Scientist: The target is a glutaredoxin-like protein from Spizellomycetales, and the binder is a nanobody.
Target sequence: MRPRLSPTLTLFTKQYCGLCESAKETILRVQQKVPFVLTEVDIEQPANKEWLRKYMFDVPVLHAGDKLVGMHRFTEREVEAWVQSDEISQGNKT
Starting nanobody, our first template: QVQLQESGGGLVQPGGSLRLSCAASGRTVSFDIMSWFRQAPGKEREFVAVARWSRGKTFYADSVQGRFTVSRDDAKNTVYLQMNSLKPEDTAVYYCAIDDLYTPKPPPDYWGQGTQVTVSA
Every structure and every effect we discuss is computed by a structure prediction model, and no experiment has confirmed any of them.

Scientist: The first variant carries R to M at position 52 and P to N at position 104. What do the old residues do?

Colleague: Counting sequentially along each chain, R52 is in CDR2, where it packs against the target's F57 and forms a salt bridge with its D58. P104, in CDR3, rests on the target's D66 and K67. The variant underperforms the template in silico by a wide margin. The model gives it no reliable placement, so new contacts can't be read. M has no charge to offer D58, which may be part of the reason.

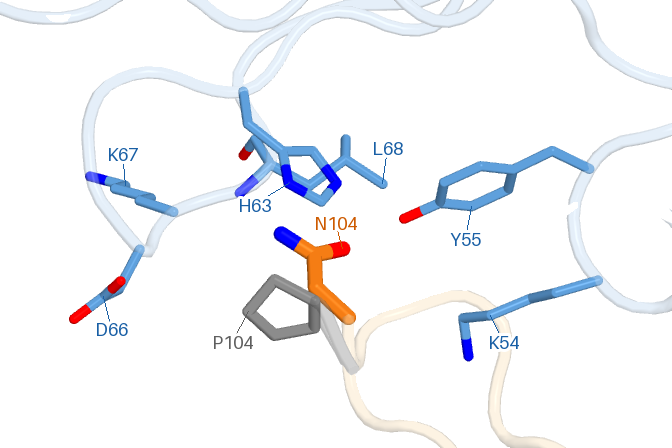
P104N laid onto the earlier design's pose, with the old side chain gray, the new one orange and target residues, including D66 and K67, blue. Only one of the repeated predictions is pictured each time, with dashes for its possible hydrogen bonds; a bond that most other predictions lack is treated as absent in the text.

Scientist: Next, R to E at position 52 with T to Y at position 58.

Colleague: R52 has the same two partners, F57 and D58. T58, also in CDR2, only grazes F57. This pair underperforms in silico, clearly though not drastically. The placement is again too uncertain to describe contacts, but E would bring a negative charge towards the target's negative D58, a likely source of repulsion. What Y58 contributes can't be separated out.

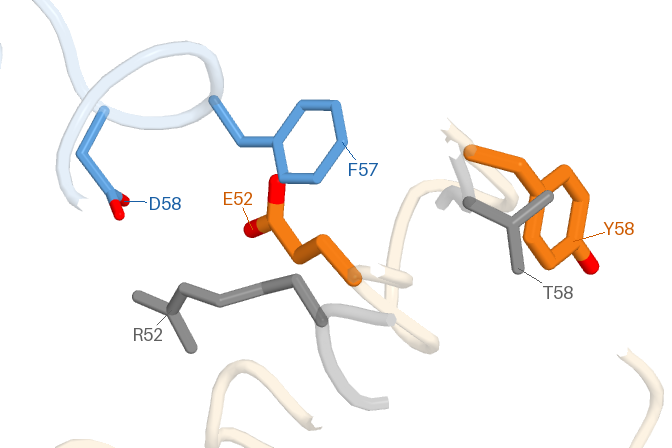
R52E and T58Y near the target's F57 and D58.

Scientist: What about R to I at position 52 and T to P at position 103?

Colleague: T103 sits in CDR3 and uses its backbone to hydrogen-bond the target's K54, while R52 still holds D58. The variant falls far short of the template in silico, without a dependable pose. I52 can't form a salt bridge, and P is a rigid residue that may not suit a backbone contact. Either mutation could be responsible.

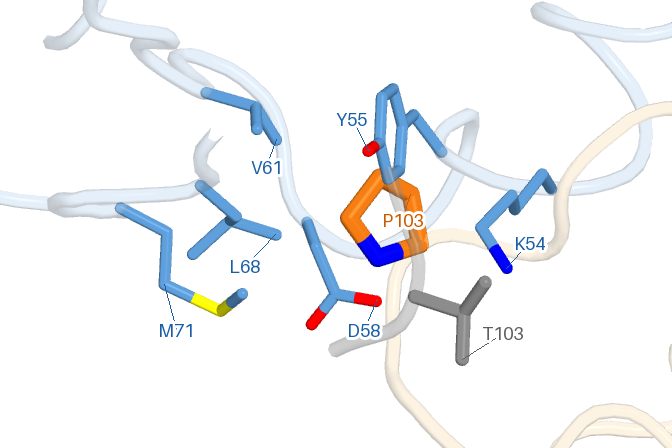
T103P laid onto the earlier design's pose, near the target's K54, Y55 and M71.

Scientist: Then S to G at position 35 and K to M at position 57.

Colleague: S35, in CDR1, hydrogen-bonds the target's R53. K57, in CDR2, packs against F57. Together the mutations underperform heavily in silico, and the model doesn't settle on a binding pose. G has no side chain with which to replace the polar contact to R53, so that loss may matter. The K57 change can't be judged from this pair.

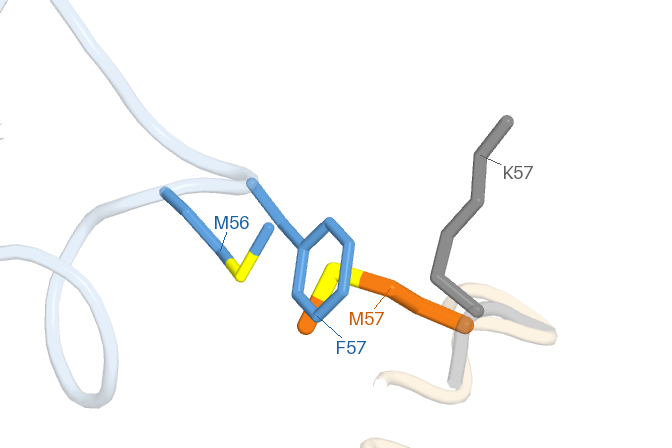
K57M laid onto the earlier design's pose, beside the target's M56 and F57.

Scientist: Now two CDR3 mutations, Y to L at position 102 and P to E at position 107.

Colleague: Y102 packs on the target's L68, and P107 lightly touches E50 and R53. This variant outperforms the template in silico by a large margin, so L102 and E107 are carried forward in a new template. The contacts don't explain why: L102 has only a slight touch on L68, E107 lies near the like-charged E50, and D99 loses its salt bridge with K54. Nor can we say which mutation helps.

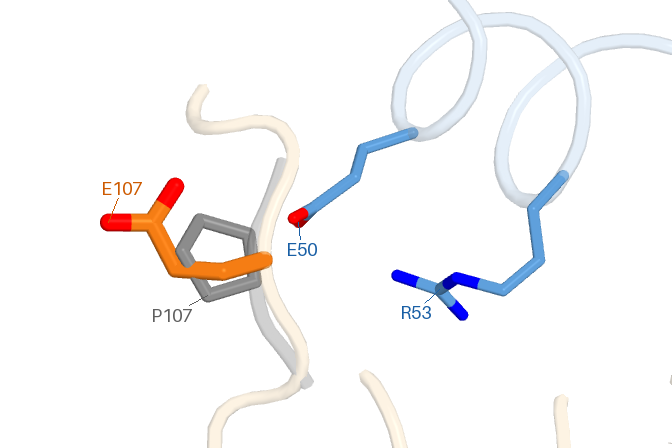
P107E near the target's E50 and R53.

Scientist: On that template, S to D at position 35 and R to T at position 55.

Colleague: S35 hydrogen-bonds R53. R55, in CDR2, has a salt bridge with the target's D58 and a hydrogen bond to its H72. The variant underperforms in silico, by a clear but not extreme amount. D35 does gain a salt bridge with R53, F59 packs on L52 and L101 on K54. T55, however, keeps no stable contact with the target, and losing the positive charge opposite D58 probably outweighs those gains.

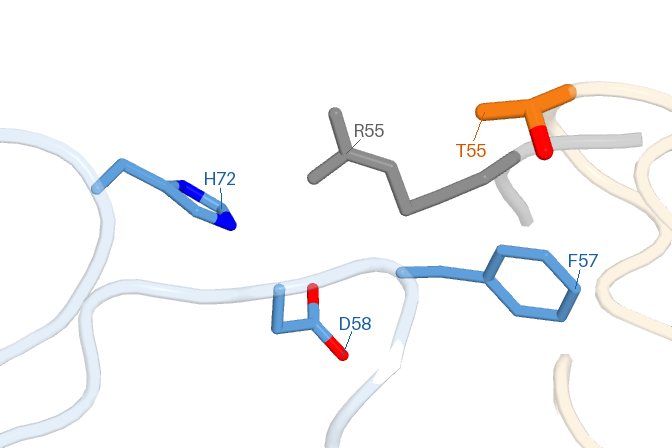
R55T near the target's F57, D58 and H72.

Scientist: Suppose the charges stay: R to K at position 55, D to E at position 99.

Colleague: R55 has those same bonds to D58 and H72, and D99, in CDR3, forms a salt bridge with R53. Even so, the variant does far worse than the template in silico. K55 retains the bridge to D58 but not the bond to H72, E99 still pairs with R53, and S35 loses its hydrogen bond to R53. Charge alone may not be enough here; the size and shape of the side chains could matter too.

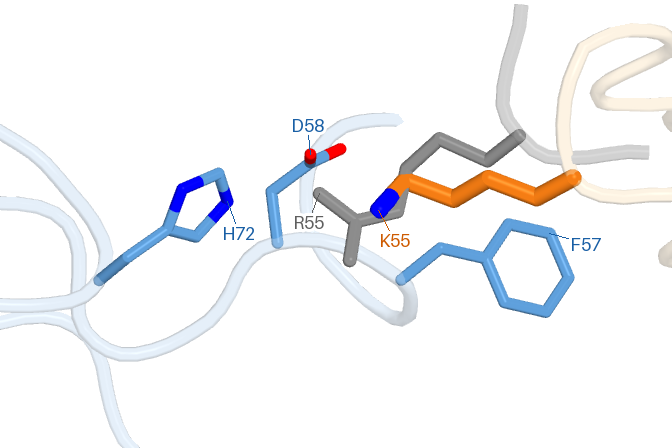
R55K near the target's F57, D58 and H72.

Scientist: And R to A at position 55 with P to R at position 108?

Colleague: R55 is the residue bonded to D58 and H72, while P108, in CDR3, packs on R53. In silico the pair underperforms severely, with no trustworthy pose. A55 has neither charge nor polar group for D58 and H72, and R108 would set a positive charge near the target's positive R53. Both changes look unfavorable, but their shares are unknown.

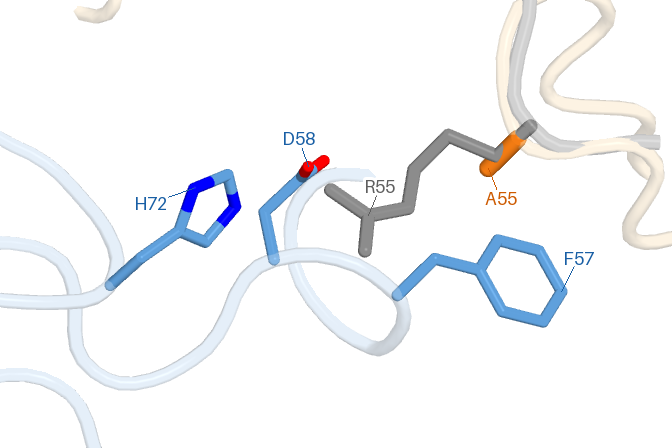
R55A laid onto the earlier design's pose, with the target's F57, D58 and H72.

Scientist: Next, E at two positions: R to E at 55 and P to E at 104.

Colleague: R55 pairs with D58 and H72, and P104 covers D66 and K67. This one also trails the template by a wide margin in silico, and its interface is not confidently modelled. E55 would face D58 with the same charge, a plausible cause. E104 is harder to read, since the target offers both a negative D66 and a positive K67 there.

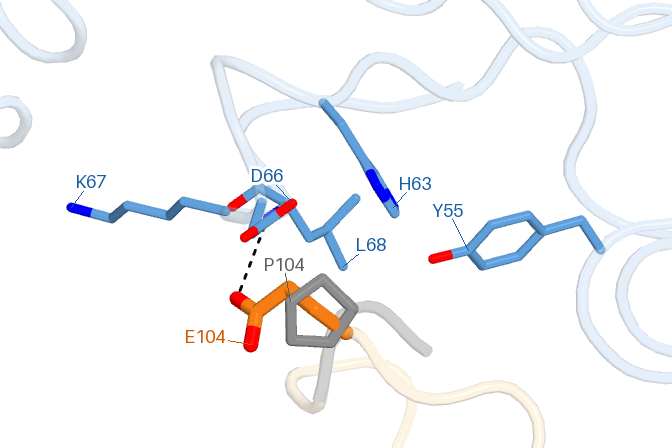
P104E near the target's D66, K67 and L68.

Scientist: Two hydrophobic swaps now, V to I at position 50 and P to W at position 108.

Colleague: V50, in CDR2, and P108 both pack on R53. The variant underperforms by a large margin in silico, and no clear pose emerges. Both new side chains are bulkier, so crowding around R53 is a reasonable guess, though the model can't show it.

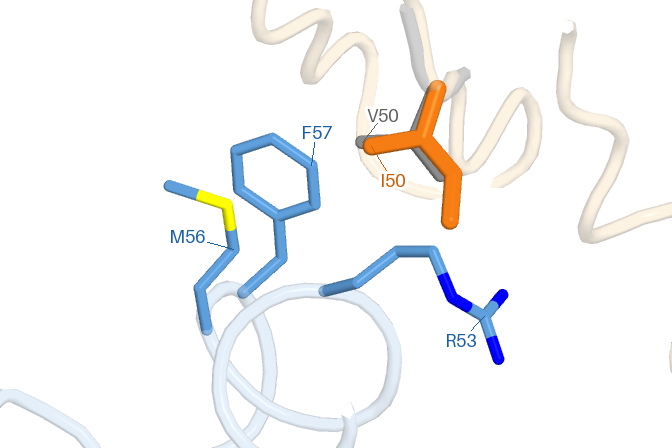
V50I laid onto the earlier design's pose, near the target's R53, M56 and F57.

Scientist: Try I to L at position 33 and L to I at position 101.

Colleague: I33, in CDR1, barely reaches R53 and K54, whereas L101, in CDR3, packs on M71. This variant outperforms the template in silico, a plain gain rather than a huge one, so L33 and I101 join L102 and E107 in the template. L33 now packs on K54, and I101 on K54 and Y55. V50 also reaches F57, and R55 packs on H72. The broader packing probably helps, but the two mutations can't be told apart.

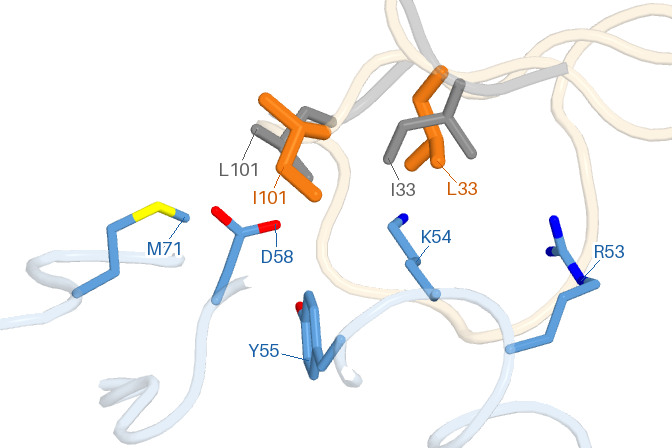
L101I and I33L near the target's K54, Y55 and M71.

Scientist: With the updated template, R to G at position 52 and K to M at position 57.

Colleague: R52 still packs on F57 and bridges to D58, and K57 packs on F57. The variant underperforms in silico to a clear degree. M57 keeps the F57 contact, and F59 gains one to L52. But G52 hardly meets F57, and R55 loses its bonds to D58 and H72 along with its packing on H72. With both arginine links to D58 gone, lost charge pairing is the likeliest reason.

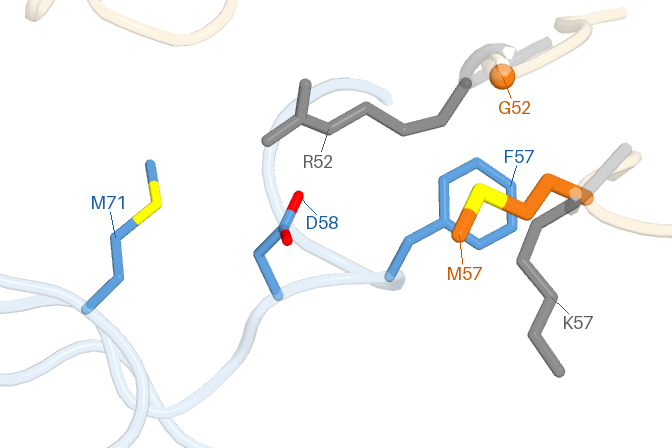
R52G and K57M near the target's F57, D58 and M71.

Scientist: What do T to Q at position 103 and P to I at position 106 do?

Colleague: T103 has its backbone hydrogen bond to K54. P106, in CDR3, packs on the target's E50 and W51 and bonds R53 through its backbone. The pair underperforms in silico, clearly but not dramatically. Both new residues keep those contacts. The losses lie nearby: D100's backbone bond to K54, I101's packing on K54 and E107's closeness to E50. The loop may have shifted, but the contacts don't say which mutation is behind it.

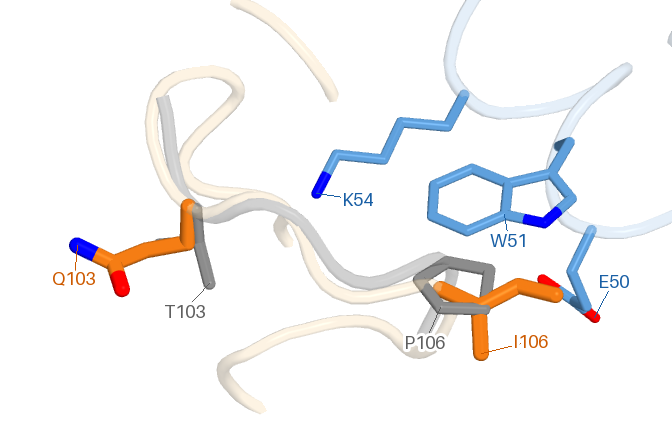
P106I and T103Q near the target's E50, W51 and K54.

Scientist: Now aromatics, P to Y at position 104 and K to W at position 105.

Colleague: P104 packs on D66 and K67, and K105 hydrogen-bonds K54 through its backbone. The variant performs on a par with the template in silico, so the template stays. Y104 holds on to D66 but not K67, and W105 keeps its backbone bond. T103 gains a hydrogen bond to K54 as D100 loses its own, so gains and losses may roughly cancel.

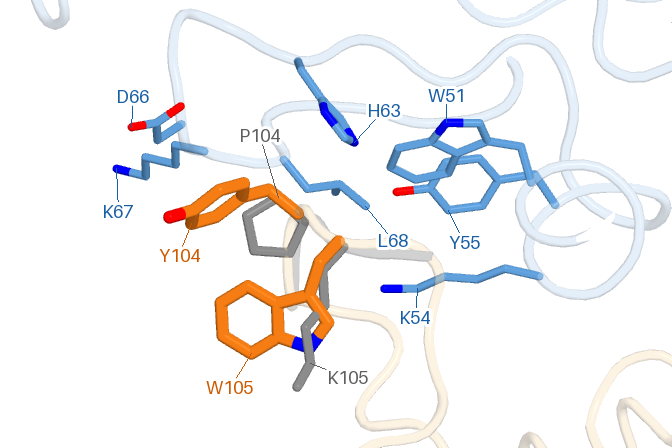
P104Y and K105W near the target's K54, D66 and K67.

Scientist: And L to P at position 33 with R to Y at position 52?

Colleague: L33 packs on K54, and R52 serves F57 and D58. The variant plainly underperforms in silico. Y52 packs on R53 and F57 and hydrogen-bonds R53's backbone, while other contacts appear at L52 and K54. Yet P33 scarcely touches K54, S35 loses its bond to R53, V50 its packing on F57, and R55 its bridge to D58. Y52 is uncharged, so neither position 52 nor 55 now pairs with D58, which probably costs more than the aromatic contacts return.

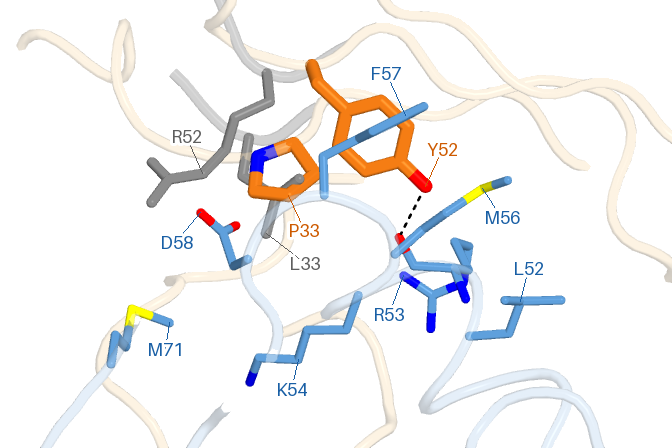
R52Y and L33P near the target's R53, K54, F57 and D58.

Scientist: V to T at position 50 and P to I at position 106?

Colleague: V50 packs on R53 and F57; P106 packs on E50 and W51, with its backbone bond to R53. In silico the variant falls far below the template. I106 keeps all its contacts, but T50 only brushes R53 and F57, and E107 moves away from E50. T is more polar than V, so weaker hydrophobic packing at position 50 is a likely contributor.

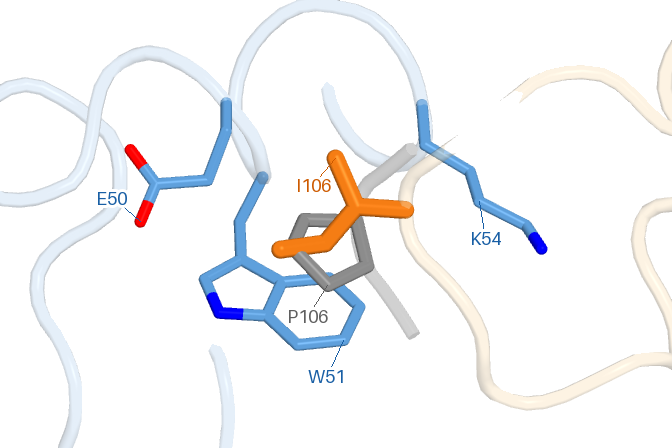
P106I near the target's E50, W51 and K54.

Scientist: So which design finishes on top?

Colleague: The template with L33, I101, L102 and E107. It outperforms the starting nanobody by a wide margin in silico, and its interface is modelled with confidence.
Final design: QVQLQESGGGLVQPGGSLRLSCAASGRTVSFDLMSWFRQAPGKEREFVAVARWSRGKTFYADSVQGRFTVSRDDAKNTVYLQMNSLKPEDTAVYYCAIDDILTPKPEPDYWGQGTQVTVSA

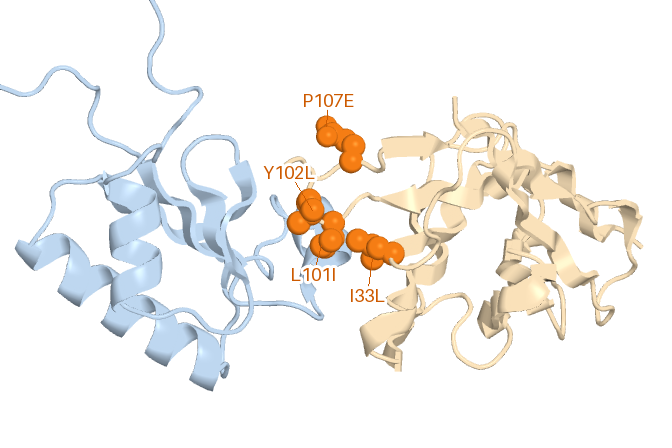
The whole final complex, target pale blue and binder pale orange, with the side chains that differ from the start as orange spheres.

Scientist: What does this target want from a binder?

Colleague: The predictions favor positive charge facing D58, supplied by R at positions 52 and 55. Every replacement tried at either position underperforms, even K at 55, though always alongside a second mutation. Around R53, they favor S at 35, D at 99 and compact, hydrophobic V at 50 and P at 108; each change there also came in a losing pair. L33 and I101 suit the K54 and Y55 surface, but were gained together, as were L102 and E107, whose benefit remains unexplained.

In CDR3, backbone bonds to K54 and R53 recur, so it seems wise to avoid P at 103 and to keep P at 106, where I loses twice despite intact contacts. Position 104 looks more tolerant: Y is neutral beside W105, while N and E appear only in poor variants. Above all, avoid negative charge facing D58, and don't count on new contacts to make up for losing the arginines.